The target is a winged helix-turn-helix domain-containing protein from Bacillota, and the sequence used here may be only one domain of it.

Target sequence: DFTKNKVYKNDKELDITKTELELIKCFLNHKGMILTRKKLLDIVWGFDYFGEERTVDTHVRRLRKKVGENIIKTHRGLGYSLEQQSE

The binder is a 119-residue nanobody, numbered sequentially along its chain rather than by an antibody scheme.

Starting sequence: QVQLVESGGGLVQAGGSLRLSCTASGRFSSTMNMAWFRQAPGKEREFLATVLQLLGLLYYMDSVKGRFTISRDKGKNTVYLQMDSLKPEDTAVYYCTADLYFLSPDAYWGQGTQVTVSS

Backbone model:
Amino acid sequence: DFTKNKVYKNDKELDITKTELELIKCFLNHKGMILTRKKLLDIVWGFDYFGEERTVDTHVRRLRKKVGENIIKTHRGLGYSLEQQSE
Amino acid sequence: QVQLVESGGGLVQAGGSLRLSCTASGRFSSTMNMAWFRQAPGKEREFLATVLQLLGLLYYMDSVKGRFTISRDKGKNTVYLQMDSLKPEDTAVYYCTADLYFLSPDAYWGQGTQVTVSS
Repeated sequence: DFTKNKVYKNDKELDITKTELELIKCFLNHKGMILTRKKLLDIVWGFDYFGEERTVDTHVRRLRKKVGENIIKTHRGLGYSLEQQSE
Repeated sequence: QVQLVESGGGLVQAGGSLRLSCTASGRFSSTMNMAWFRQAPGKEREFLATVLQLLGLLYYMDSVKGRFTISRDKGKNTVYLQMDSLKPEDTAVYYCTADLYFLSPDAYWGQGTQVTVSS
């Protein structure tokens, strides 16, 4: 159960929701890939979720505000990716 | 093939502190997530903490935050676990891992270092 775990950035605890943690997991497991809103919806909310794809946009915005604005890149018309940093 | 070597374990009295380190070599990528697990006698391995490198996040099991602190050196091939206020129930073999993904079954594992906390 991931909801009991603690997340920190720069010595500051972040209040990360279960959905936000599942987004983090999804991005880490697909790093460097552009994930469509549909794919994110299917993986994080499940194939039987009937909500709108813009739900993904809302949660990505919330996540960015907590973890950093430049970590997840928006690809207009395509989806989102976790940037793979150069060494 | 990634090799992980843990060090810093030993015998310590309750209330004491230890600092574990783990150094990665071989085909290690600095973007891999490094983590600590432990396994007490007769128990399953349990996750403790990880550095989520690409996000710049530290992710802890709730039960150990406040006493244990994970950190990573600037070279990114060494991870530390600072363990404070140690209790006898912290006695375990502590393992370091390196993982391309999030807590995956394909992580690389070290051989472990024994920590023994006496009352």

The site spans the target's strand K6–V7–Y8, a helical face bearing L21, I24, K25 and L28, and nearby loop residues including K9, K31 and L82. The nanobody meets it through CDR2, CDR3 and part of its framework. All structures here are computer models, and every effect on binding is predicted from them rather than measured. Each mutant is made from, and compared with, the best design so far, called the incumbent.

## L57P

L57P, in CDR2, comes out far behind in the prediction. The binder's leucine lies against target V7, K9 and V67, whereas the proline mutant cannot be placed reliably. Proline probably both removes this packing and distorts the backbone next to binder L58, which pairs with the target's strand.

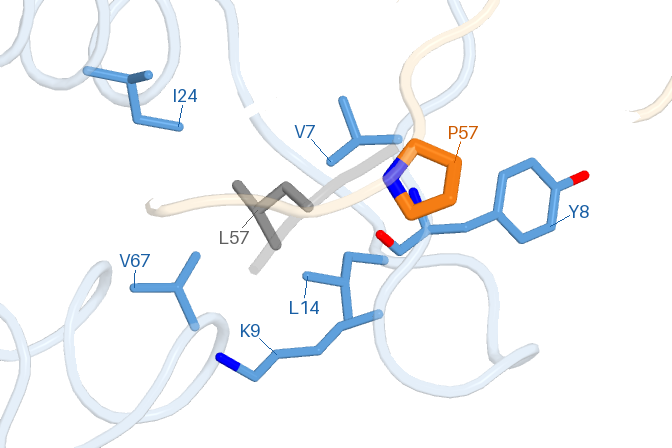
L57P laid onto the earlier pose near target V7, Y8, K9 and V67, with the old side chain gray, the new one orange and target residues blue. Throughout, dashed lines are the polar contacts of just the one model drawn; only those that persist from model to model count as bonds in the text.

## G56D

With G56D in CDR2, the modelled interface improves. The glycine only grazes target Y8 and K9, but aspartate forms a salt bridge with K9, the likely source of the gain. Elsewhere, binder T31 gains a backbone hydrogen bond to target K31, and binder T31 and L54 both come to rest on target Q84. This mutant becomes the incumbent.

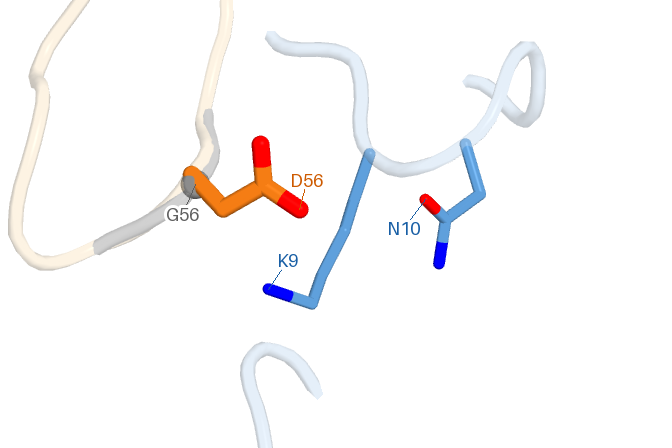
G56D beside target K9 and N10.

## T31S

The CDR1 mutation T31S leaves predicted binding about the same. Serine keeps the backbone hydrogen bond to target K31 and exchanges packing on target Q84 for a hydrogen bond to it. The trade appears even, and threonine stays.

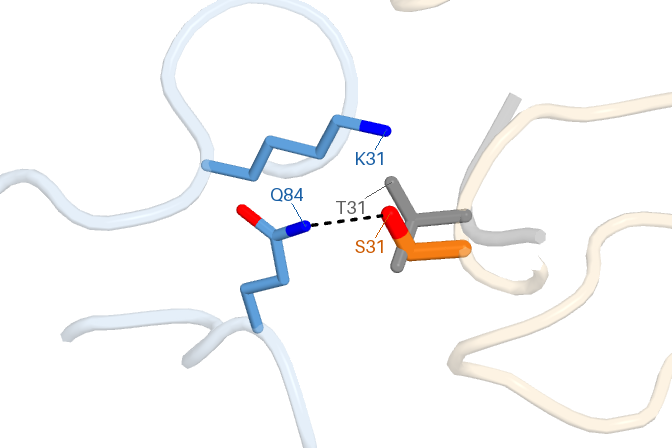
T31S beside target K31 and Q84.

## Y101G

Y101G, in CDR3, makes little difference to the prediction. The tyrosine rests on target N29, while glycine hardly reaches L28 or N29. A large ring against this polar residue seems to contribute little, and the incumbent is unchanged.

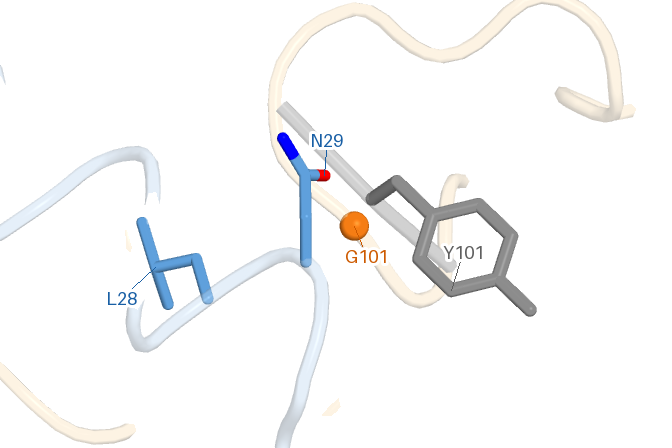
Y101G beside target L28 and N29.

## M32Q and F102Q

Together, M32Q in CDR1 and F102Q in CDR3 are predicted to impair binding severely, and no dependable pose emerges. Binder M32 only brushes target K31, but F102 packs against K25 and L28 and makes a backbone hydrogen bond to N29. Losing the ring is the more obvious suspect, though the pair does not separate the effects. Neither mutation is kept.

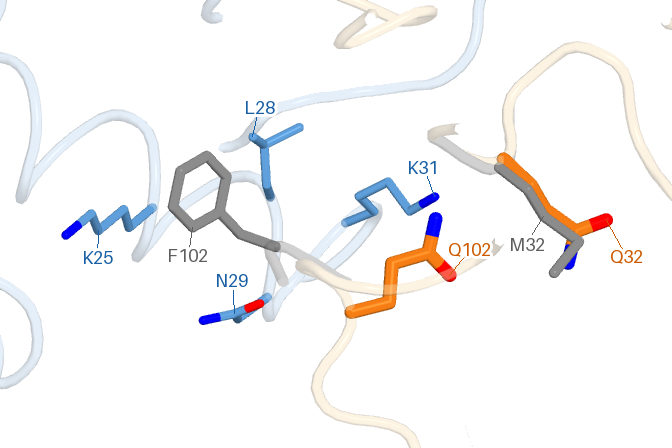
M32Q and F102Q laid onto the earlier pose near target K25, L28, N29 and K31.

## L52M and L58I

The modelled interface deteriorates with L52M and L58I, both in CDR2. Methionine still packs on target L28, and isoleucine retains the backbone pairing with target Y8. The contacts therefore do not explain the loss or assign it to either mutation, and both leucines remain.

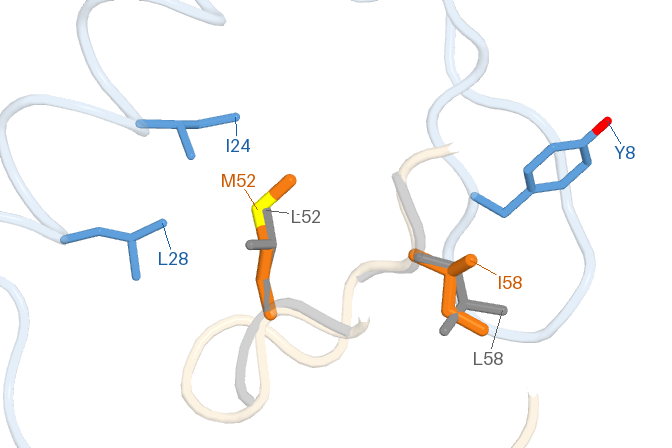
L52M and L58I beside target Y8, I24 and L28.

## D56R and Y101G

Combining D56R with Y101G puts the mutant far behind in the prediction. Arginine loses the salt bridge to target K9 and scarcely meets Y8 or K9, while glycine again gives up the packing on N29. Since Y101G alone changes little, D56R is probably responsible: it puts a positive charge where an acid complemented the lysine. The incumbent stands.

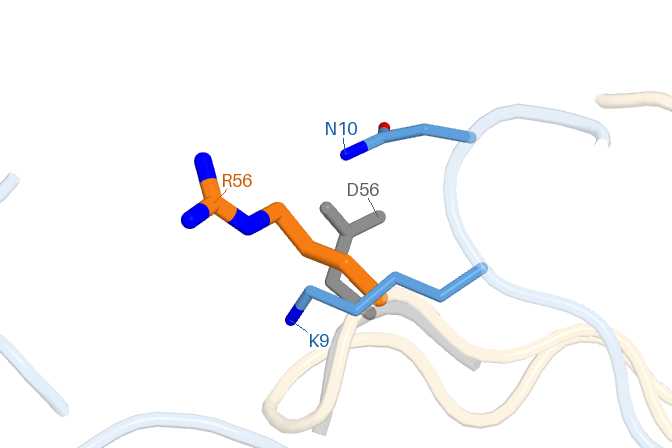
D56R beside target K9 and N10.

## F102R

F102R is predicted to weaken binding greatly. The binder's phenylalanine covers target L28 and K25, and with arginine the complex has no credible pose. A charged group is a poor partner for leucine and may be repelled by the lysine. Together with the earlier glutamine mutant, this suggests a need for a hydrophobic side chain, and F102 is retained.

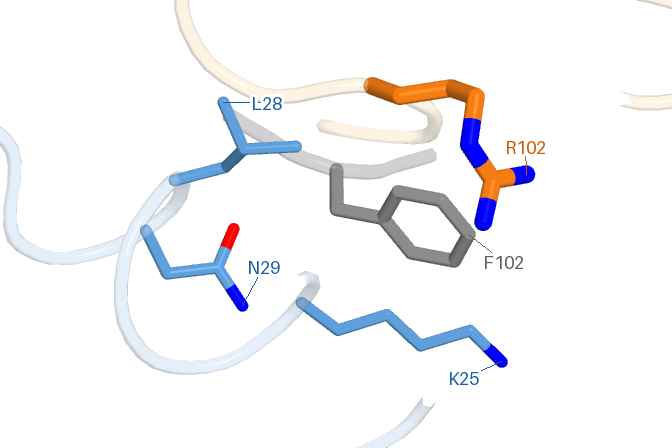
F102R laid onto the earlier pose near target K25, L28 and N29.

## L52N

L52N falls far behind in the prediction. Binder L52 packs on target L28, whereas the asparagine mutant finds no convincing placement. The side chains are similar in size, so the likely cost is that of setting a polar amide against a nonpolar surface. Leucine stays.

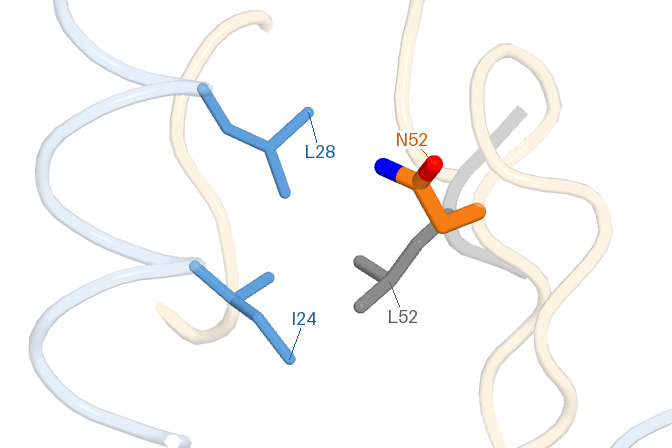
L52N laid onto the earlier pose near target I24 and L28.

## L58M and L100N

L58M in CDR2 and L100N in CDR3 are together predicted to improve binding. Position 58 still pairs its backbone with that of target Y8, and position 100 keeps its backbone hydrogen bond to target K31. These unchanged contacts offer no explanation, and neither mutation can be credited alone. Both pass into the new incumbent.

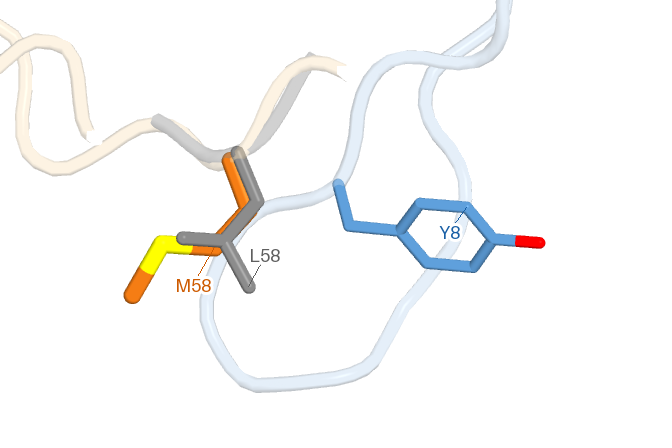
L58M beside target Y8.

## L55W

With L55W in CDR2, the modelled interface deteriorates sharply. The leucine sits among target I24, L28 and I71, with a backbone hydrogen bond to K9. Tryptophan keeps these contacts and also reaches L63, V67, I72 and L82, while binder T31 loses its packing on target Q84. Touching more of this hydrophobic pocket need not mean fitting it, and the double ring may be too bulky. It is not adopted.

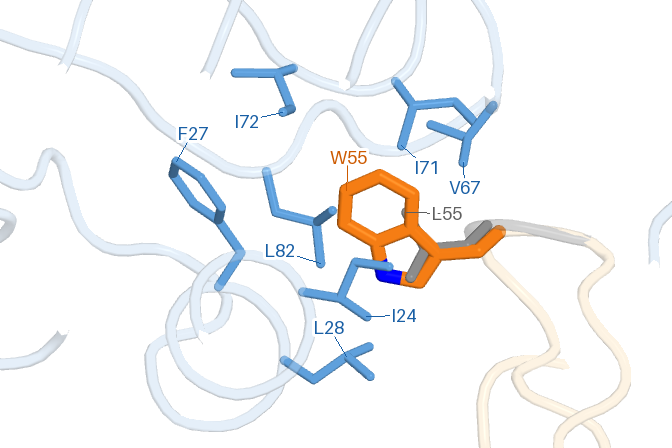
L55W among target I24, F27, L28, V67, I71, I72 and L82.

## T31R

Predicted binding is essentially unchanged by T31R. Arginine preserves the backbone hydrogen bond to target K31 and the packing on Q84. It also brings a like charge near K31, and binder L54 loses contact with Q84, yet there is no clear net penalty, perhaps because the flexible side chain can face solvent. Threonine is kept.

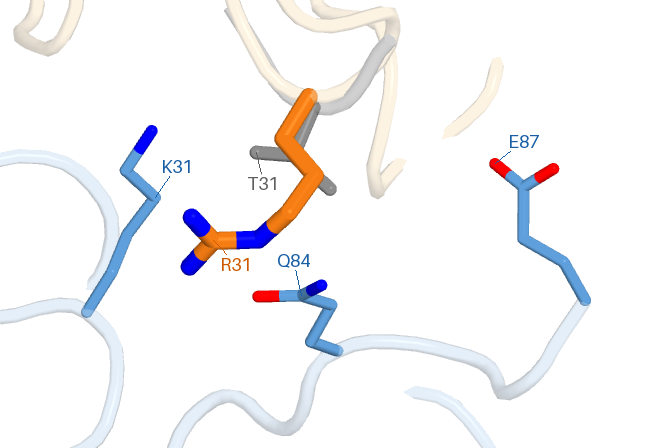
T31R beside target K31, Q84 and E87.

## L55F

L55F comes out ahead in the prediction and becomes the incumbent. Phenylalanine keeps leucine's backbone hydrogen bond to target K9 and its packing on I24, L28 and I71, and adds F27, V67, I72 and L82. Unlike tryptophan, it packs on F27 and does not extend to L63. A single ring seems to fill the pocket more fully than leucine without crowding it.

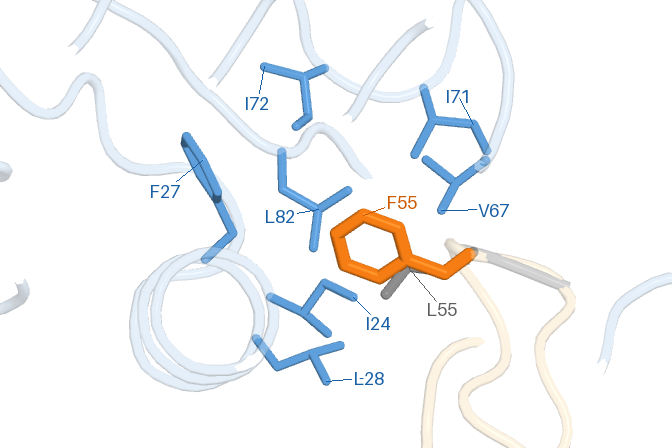
L55F among target I24, F27, L28, V67, I71, I72 and L82.

## T31S with F55 present

On the new incumbent, T31S again has no clear predicted effect. This time serine loses both the backbone hydrogen bond to target K31 and the packing on Q84, and merely skims K31. Those contacts thus appear dispensable, and the incumbent is unchanged.

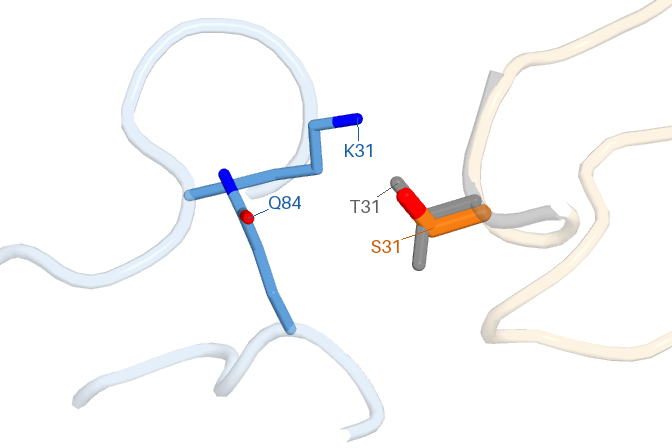
T31S beside target K31 and Q84.

## T31D and L57N

The pair T31D and L57N is predicted to impair binding heavily and yields no trustworthy pose. Binder T31 otherwise meets target K31 and Q84, while L57 packs on V7, K9 and V67. Since position 31 accepts serine and arginine, and L57P also loses the pose, removing the leucine is the likelier cause. Aspartate is not tested alone, however, and neither mutation is carried forward.

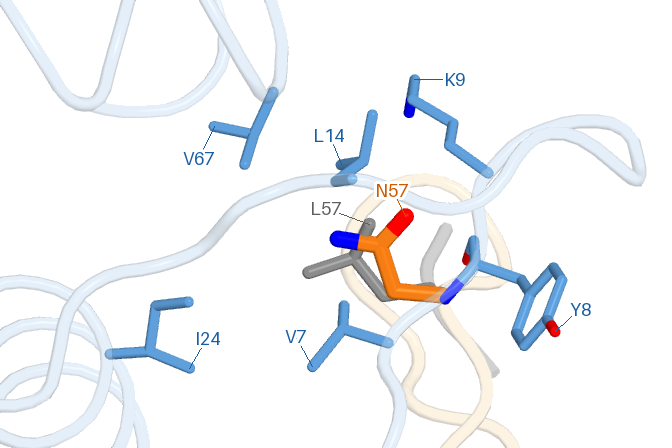
L57N laid onto the earlier pose near target V7, Y8, K9 and V67.

## Y101Q

Y101Q comes out about level in the prediction. Glutamine packs on target N29, as tyrosine does, and adds a hydrogen bond to its backbone, while binder F55 loses contact with target F27. As with glycine, the side chain at 101 seems to matter little. Tyrosine remains.

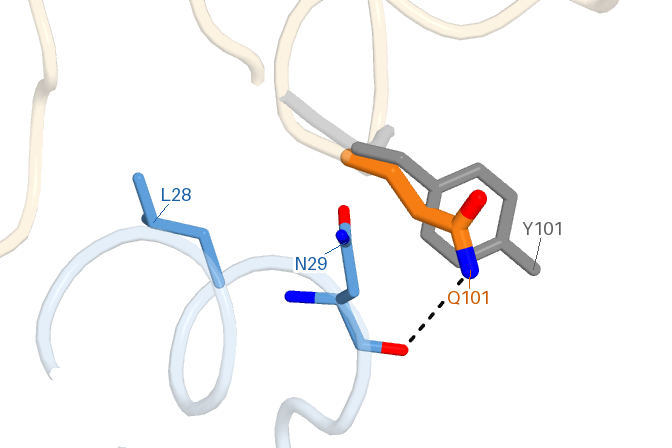
Y101Q beside target L28 and N29.

## T31S and N33F

T31S with N33F, both in CDR1, is predicted to weaken binding substantially. Serine keeps the backbone hydrogen bond to target K31 but not the packing on Q84. Phenylalanine packs on target L28, which asparagine barely reaches, and binder Y59 and D62 gain packing on target F2 and K6, respectively.

However, binder D56 loses its salt bridge to K9, L57 its packing on V67, and N100 its backbone hydrogen bond to K31. Because T31S alone is neutral, the new ring probably shifts the binder away from these established contacts. The incumbent stands.

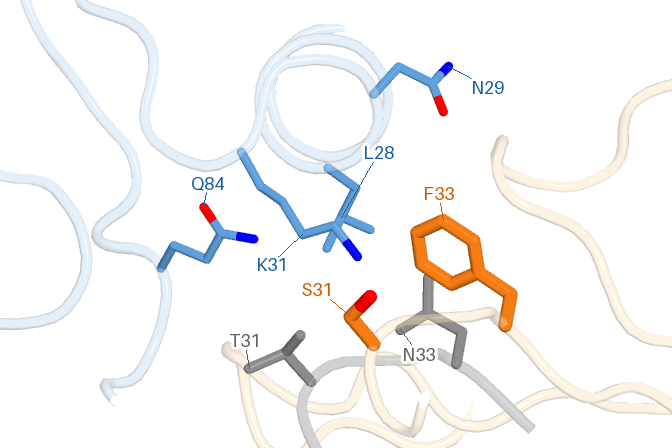
T31S and N33F beside target L28, N29, K31 and Q84.

## Y59Q

Y59Q, in CDR2, comes out behind in the prediction. The tyrosine hydrogen-bonds to target N5 and packs on N5, V7 and L21, whereas glutamine retains only the packing on N5. It apparently cannot replace a ring that serves both polar and nonpolar neighbours, so tyrosine is kept.

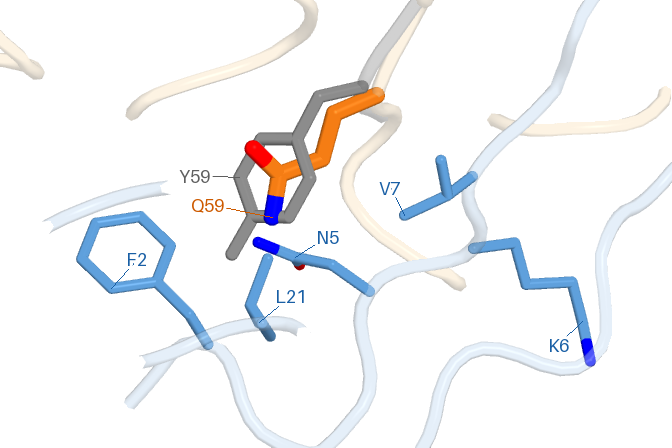
Y59Q beside target F2, N5, K6, V7 and L21.

## The final design and what the target favors

The best design carries G56D, L55F, L58M and L100N. It comes out far ahead of the start in the prediction, and its interface is modelled with confidence.

Final sequence: QVQLVESGGGLVQAGGSLRLSCTASGRFSSTMNMAWFRQAPGKEREFLATVLQLFDLMYYMDSVKGRFTISRDKGKNTVYLQMDSLKPEDTAVYYCTADNYFLSPDAYWGQGTQVTVSS

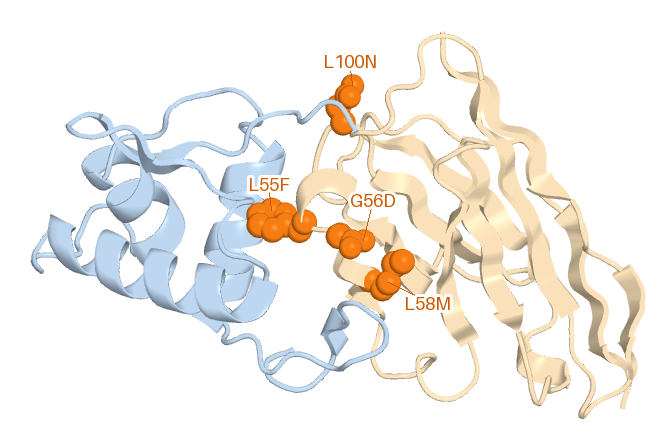
The final complex, with the target pale blue, the binder pale orange and side chains that differ from the start as orange spheres.

The predictions favor hydrophobic side chains of well-matched size against the target's nonpolar surface. Phenylalanine suits binder position 55, in the pocket around target I24, F27, L28 and I71. Leucine suits position 52 against L28 and position 57 against V7 and V67. F102 covers K25 and L28, and Y59 spans N5, V7 and L21.

Around this core, the predictions favor aspartate at binder position 56, opposite target K9. The final model also retains the backbone pairing of binder M58 and Y60 with target Y8 and K6, and a salt bridge from binder D62 to K6, although positions 60 and 62 are untested. M58 and N100 are supported only as a pair, while positions 31 and 101 tolerate varied side chains.

The predictions argue against polar or charged replacements at binder positions 52 and 102, and probably 57, where proline also fares badly. They likewise disfavor glutamine at 59, a positive charge at 56 facing target K9, and excess bulk, whether tryptophan at 55 or, by inference, phenylalanine at 33.